Designing a minibinder against a Halobacteriales DUF7124 protein

The target is a DUF7124 domain-containing protein from unclassified Halobacteriales.

Target sequence: MSVVHDSETGEMALAFSLTAVKRLANPAAAFEDARTWSRHVGIVGDDVAAIEAFVDRHGLQQDFEQGDRDRWLALAELAEASSAPRKVHVGAGPERRPFAEQAGWEYLIVDDAAAKAGWELTPPDEPADSRDRRDTGMPADEEGPLERLRRLFGG

Starting binder: SEAALKARMEAARELRKLLMKAQDDLLEKGDPSEEDRAALERIERIILKGSREAFEAYLRYKRQ

The predicted pose of the binder on its target:
């Protein structure tokens, strides 16, 4: 079902971060469940191409059109436009809570959201797509992401 | 100007993407060194603070 009735299908706009949705053992089942009580269900994030690839791989129905917008601006715009009485952003950790709240969204970490909804999480030491980040054996002269950050911030 | 605020938001986004890649790499390896973990935590605080400031500035501009 792609159409949401205000009175029948849900009181919530539900936006996961990509990192949070990757923590779910079965993202497709969680999306199907969430649609029975949410008006909109989707994923937002800093890397839209990665979101699109994830959505295609798992056959998810994405209700949000983020485009090239910044994740937090997109949430702020949707909070102003949506008539959903509750707007909940589900993230992977507590550090993003102030952003979600500034954008007009309630914030839950995925552990809490999964416990409330009855969704299973992947084991903490083996995320669902961990093999996609396999050690590439990068050449010794290529700079890794942490080394790049240390150079930029002196640490 | 609005263009400068948007550019600031875009720069902050790129840093958040790089931070996520660094965090993912440490999780993949497991058992990161104390020095790497501490550096990443410090860098995360800096990046997220800058991101919040950029976002706050843009929201203030749009609400005028």

Every structure and binding effect described here is inferred by computation, not observed in an experiment.

What happens when Tyr58, in the binder's second helix, is changed to Met? Predicted binding is sharply reduced. Both side chains touch the target's Leu73, so the local contacts do not explain the loss, though a flexible Met may cover that leucine less well than a broad ring.

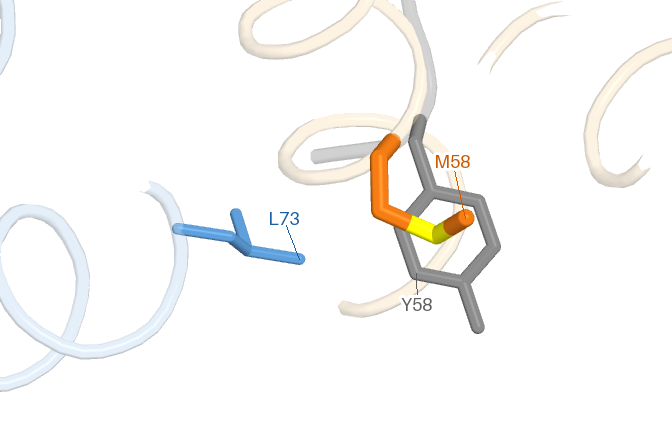
Tyr58 to Met beside Leu73, with the old side chain in gray, the new one in orange and target residues in blue. Only one of the repeated predictions is pictured each time, with dashes for its possible hydrogen bonds; the text follows the consensus of the predictions, so the two can differ.

How does Ile43 to Arg fare, in the same helix? It underperforms badly in silico. Ile43 lies against the target's Leu149, Arg150 and Phe153, whereas the Arg design cannot be placed reliably. A positive charge probably suits neither the greasy surface nor the neighboring arginine.

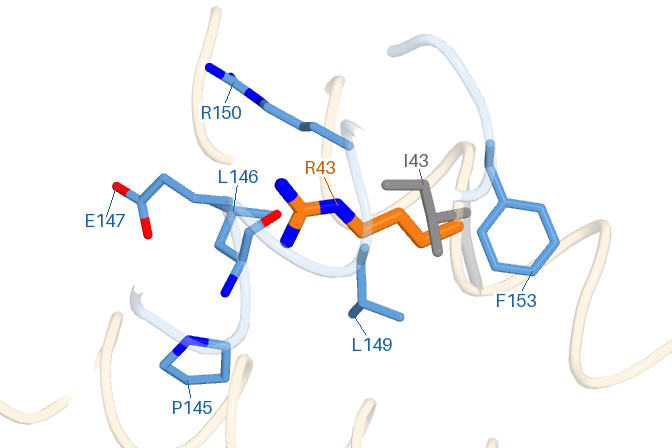
Ile43 to Arg, overlaid on the earlier pose near target Leu149, Arg150 and Phe153.

And Arg13 to Tyr, in the first helix? Predicted affinity decreases steeply. Arg13 hydrogen-bonds to the target's backbone at Asp46, Asp68 and Arg69, while Tyr merely rests against Asp70. The binder shifts, and its Arg16 loses a salt bridge to Asp46. A neutral ring seems a poor partner for these acidic loops.

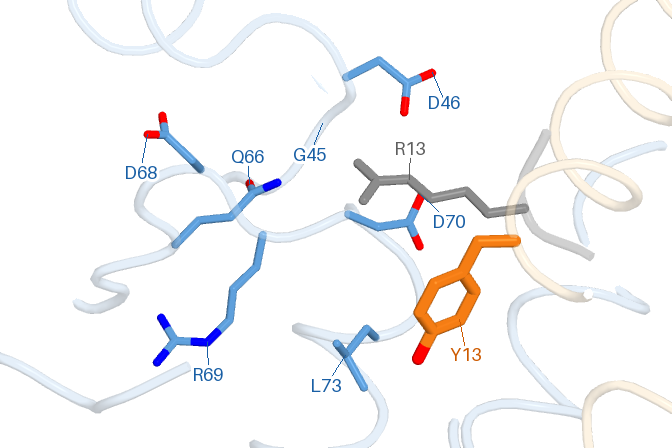
Arg13 to Tyr among target Asp46, Asp68, Arg69 and Asp70.

What about Ile43 to Pro? This design comes out far behind in the prediction, with no dependable binding arrangement. Proline disrupts helices and probably cannot cover the target's Leu149 and Phe153 as Ile does. Together with the Arg result, this suggests a need for a hydrophobic side chain on an intact helix.

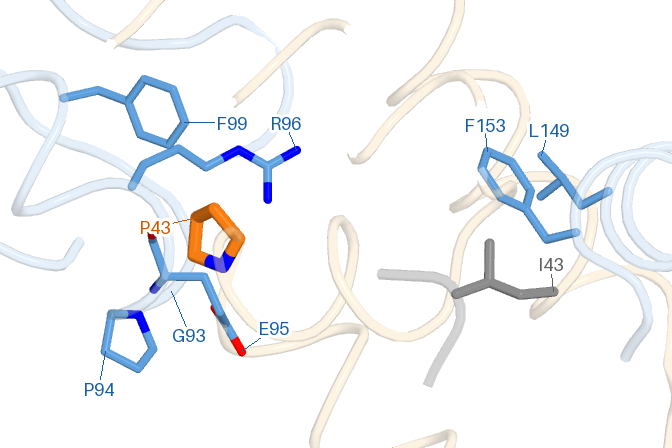
Ile43 to Pro, overlaid on the earlier pose near target Phe99, Leu149 and Phe153.

What does Leu27 to Lys do, in the first helix? Predicted binding is improved. Leu27 has no lasting partner, but Lys forms a salt bridge with the target's Glu95, a likely source of the gain. The binder's Arg16 and Leu19 also pick up the target's Trp72 and Phe99, respectively, while Arg13 trades Asp46 for Asp70. This becomes the working design.

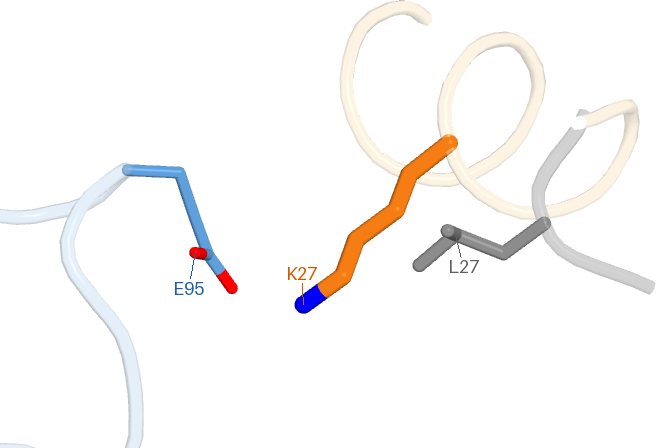
Leu27 to Lys beside target Glu95.

Does Leu18 to Ile make a difference? Predicted binding is essentially unchanged. These similar first-helix side chains both meet the target's Pro145, Arg148 and Leu149, so branching appears to matter little. The working design keeps Leu.

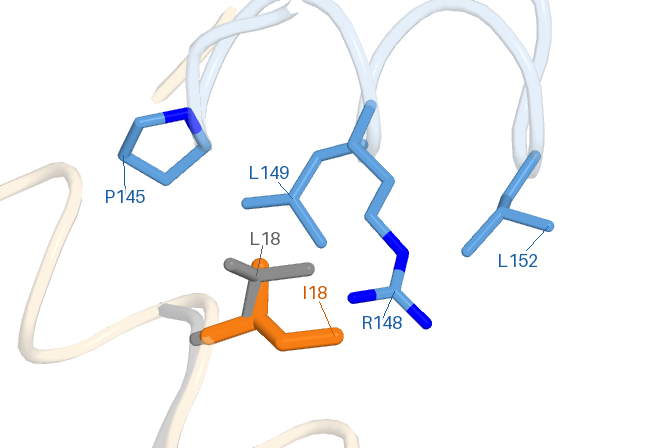
Leu18 to Ile near target Pro145, Arg148, Leu149 and Leu152.

What follows from Leu48 to Phe, in the second helix? The design underperforms in silico. Leu48 nestles against the target's Pro98, Phe99 and Gln102, but Phe lies against Glu95 and Arg96 instead. The binder moves, giving up its recently gained contacts from Arg16 and Leu19. The ring may be too bulky for the leucine's place.

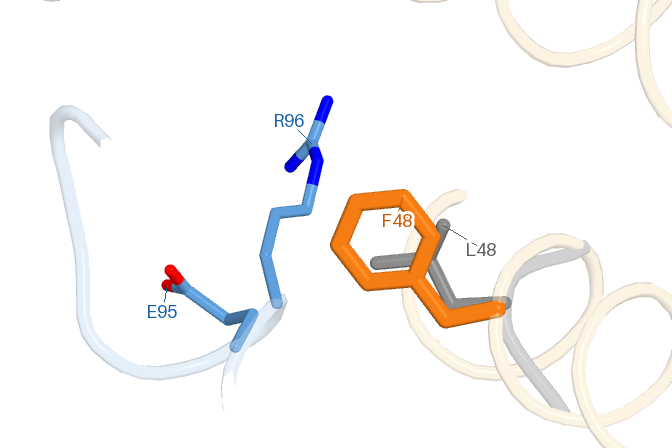
Leu48 to Phe near target Glu95 and Arg96, with the old binder overlaid on the new pose.

How about the binder's Ile46 to Lys, also in the second helix? Predicted affinity increases, and the substitution joins Lys27 in the working design. Both residues touch the target's Phe153, so the contacts offer no clear reason. Lysine's long carbon chain may preserve the contact while its charge suits an acidic target.

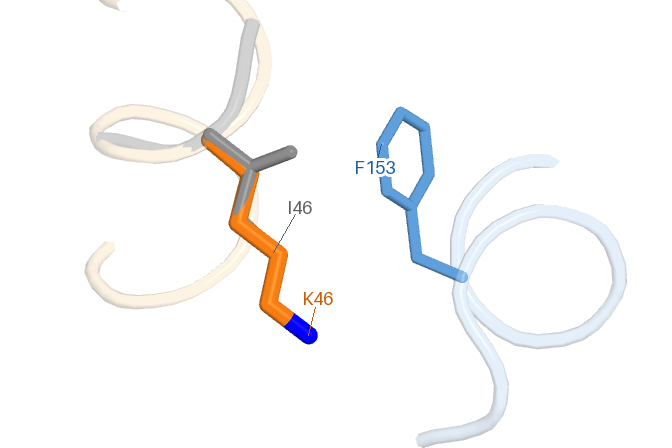
Ile46 to Lys beside target Phe153.

Does anything change with Ala38 to Glu? The prediction is about level. Neither residue at this second-helix position holds a contact with the target, so the added charge presumably faces solvent. Ala stays.

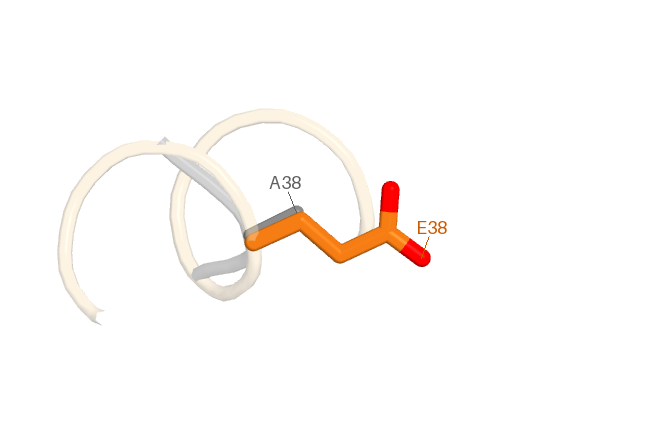
Ala38 to Glu, with no target residue close enough to draw.

What if Arg13 is changed to Lys? Predicted affinity holds steady, and Arg is retained. In the working design Arg13 leans on the target's Asp70, and Lys does the same. Unlike Tyr, it preserves a flexible, positive side chain, which may be what these loops require.

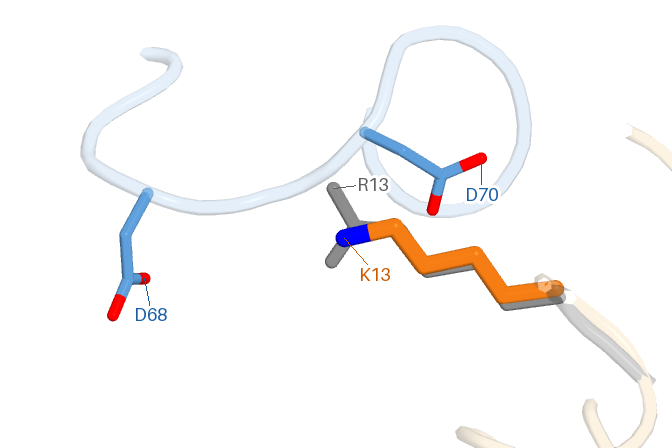
Arg13 to Lys near target Asp68 and Asp70.

And Ala4 to Glu, near the start of the first helix? It performs much like the working design in silico and is not adopted. Neither side chain engages the target, which fits the lack of effect.

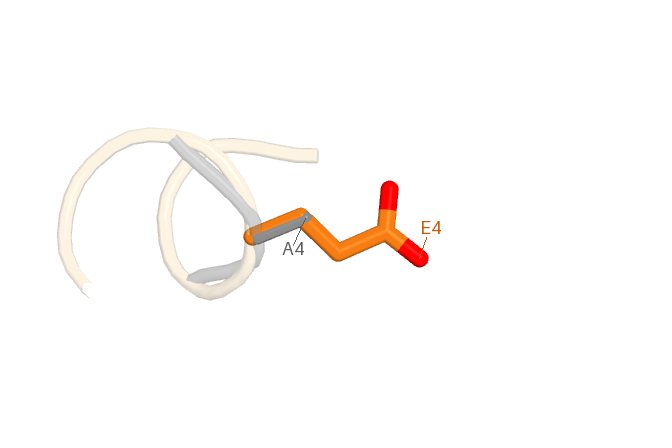
Ala4 to Glu, with no target residue within drawing range.

Where does Phe55 to Ile leave the design? It falls far behind in the prediction. From the second helix, Phe55 spans the target's Trp72, Leu73, Ala76, Gln102 and Ala103, while Ile reaches only Trp72 and Leu73. The binder's Gln23 also loses its hydrogen bond to Arg96. The larger ring is probably needed to bridge these target helices.

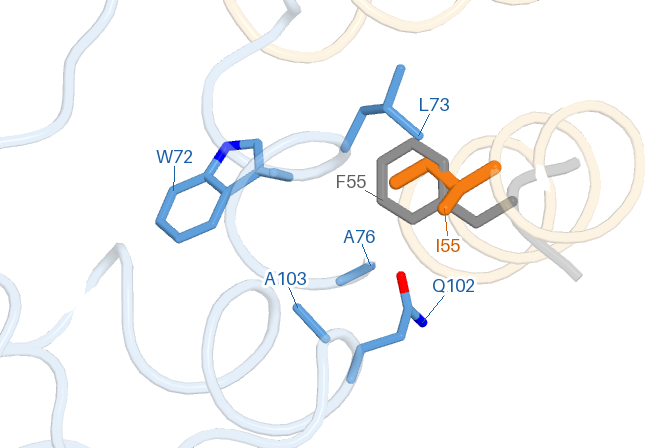
Phe55 to Ile among target Trp72, Leu73, Ala76, Gln102 and Ala103.

What comes of Glu44 to Ser, in the second helix? It outperforms the working design in silico and is carried forward. Glu44 touches the target's Pro98, whereas Ser has no stable partner, but the binder's Gln23 gains a hydrogen bond to the backbone of Glu95. Glu44 sat close to that like-charged target residue in the starting design, so removing its charge may relieve repulsion.

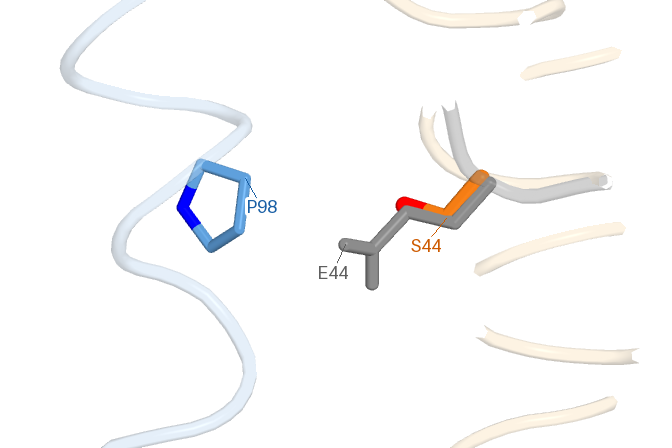
Glu44 to Ser near target Pro98.

What is the effect of Ala22 to Ile, in the first helix? Predicted binding drops substantially. Ala22 fits against the target's Pro145 and Leu146, and Ile adds Leu149. However, the binder's Asp25 loses Pro145 and its Leu26 loses Leu146, suggesting that the extra bulk wedges the surfaces apart.

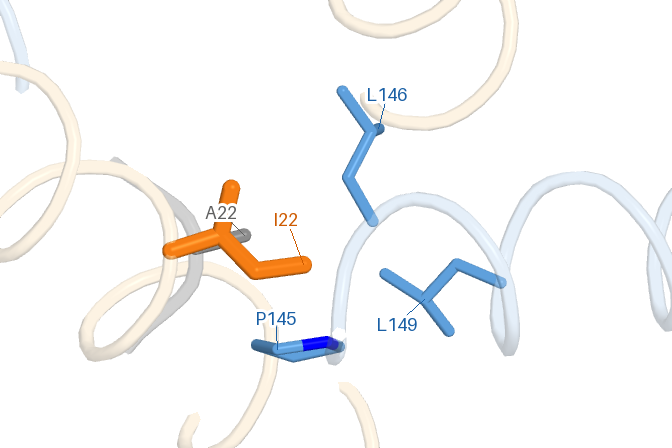
Ala22 to Ile against target Pro145, Leu146 and Leu149.

What happens with Leu18 to Gly? Predicted binding is about the same. Gly only grazes the target's Pro145 and Leu149 and no longer reaches Arg148, while the binder's Leu19 and Ile47 pick up Leu149, perhaps compensating. With Ile also tolerated, this side chain appears dispensable, though Leu remains in the working design.

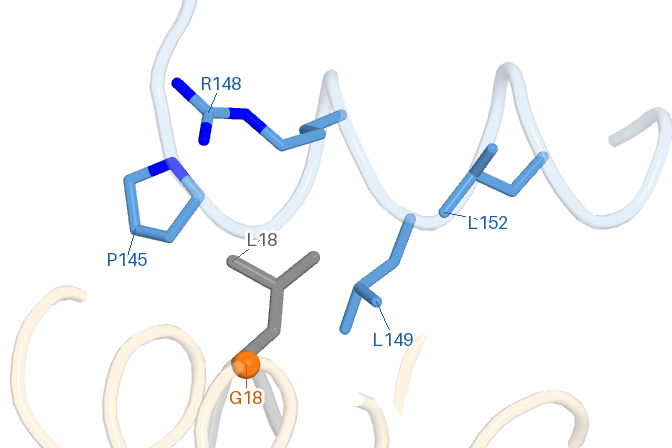
Leu18 to Gly near target Pro145, Arg148, Leu149 and Leu152.

How does Met20 to Phe compare, in the first helix? Predicted affinity decreases greatly. Both residues contact the target's Trp72, Arg96 and Phe99, but with Phe the binder's Gln23 loses its hydrogen bonds to Arg96 and the Glu95 backbone. A rigid ring probably disturbs a space to which Met can adapt.

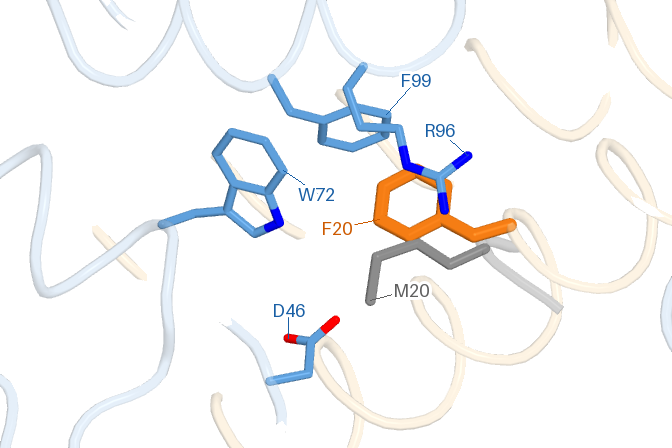
Met20 to Phe among target Asp46, Trp72, Arg96 and Phe99.

Does Arg63 to Lys matter, at the end of the second helix? The designs come out roughly even in the prediction, and Arg stays. Each forms a salt bridge with the target's Glu80, so either positive group seems to serve.

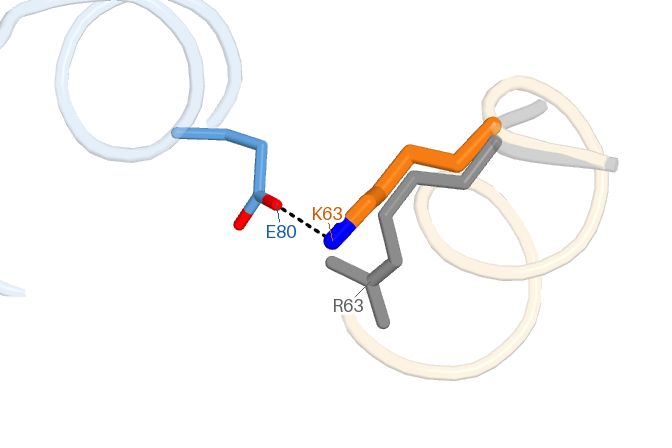
Arg63 to Lys beside target Glu80.

What about Leu19 to Phe, in the first helix? It underperforms by a wide margin in silico. Phe keeps the leucine's contact with the target's Phe99 and adds Leu149. Yet the binder's Met20 loses Trp72, and Gln23 again loses its hydrogen bonds to Glu95 and Arg96. Crowding is the likely cause.

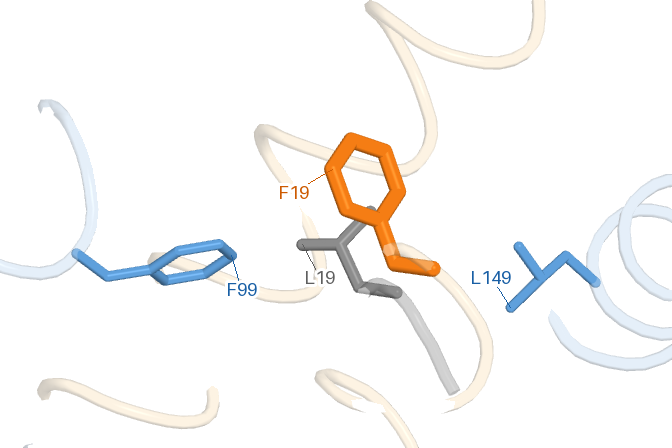
Leu19 to Phe near target Phe99 and Leu149.

The best design overall carries Leu27 to Lys, Ile46 to Lys and Glu44 to Ser. Its predicted binding is greatly improved over the start, and its interface is modelled with confidence.

Final binder: SEAALKARMEAARELRKLLMKAQDDLKEKGDPSEEDRAALERISRKILKGSREAFEAYLRYKRQ

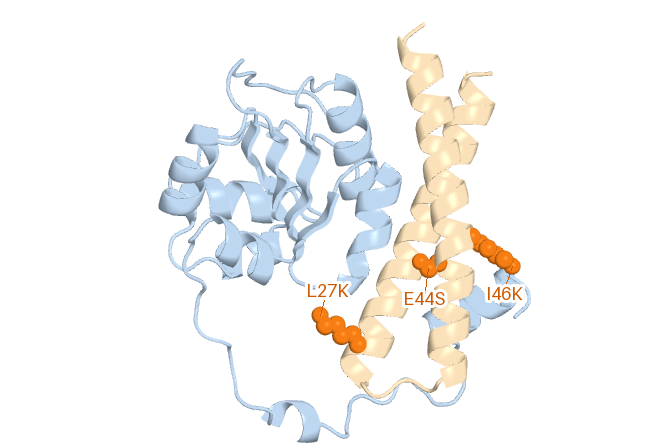
The final complex, with the target in pale blue, the binder in pale orange and side chains that differ from the start as orange spheres.

What, then, does this target want from a binder? The predictions favor a closely fitted hydrophobic center: Ile43 against the target's Leu149 and Phe153, and aromatic Phe55 and Tyr58 over its Leu73 region. Around the target's Phe99, they favor the moderate bulk of Leu19, Met20 and Leu48, with room for Gln23 to form hydrogen bonds. Binder position 22 does better small, while position 18 is forgiving.

At the edges, the predictions favor positive side chains at binder positions 13, 27 and 63, facing the target's Asp70, Glu95 and Glu80, along with Lys at 46 and small, neutral Ser at 44. They argue against Arg or Pro at 43, against giving up the rings at 55 and 58, and against introducing rings at 13, 19, 20 or 48.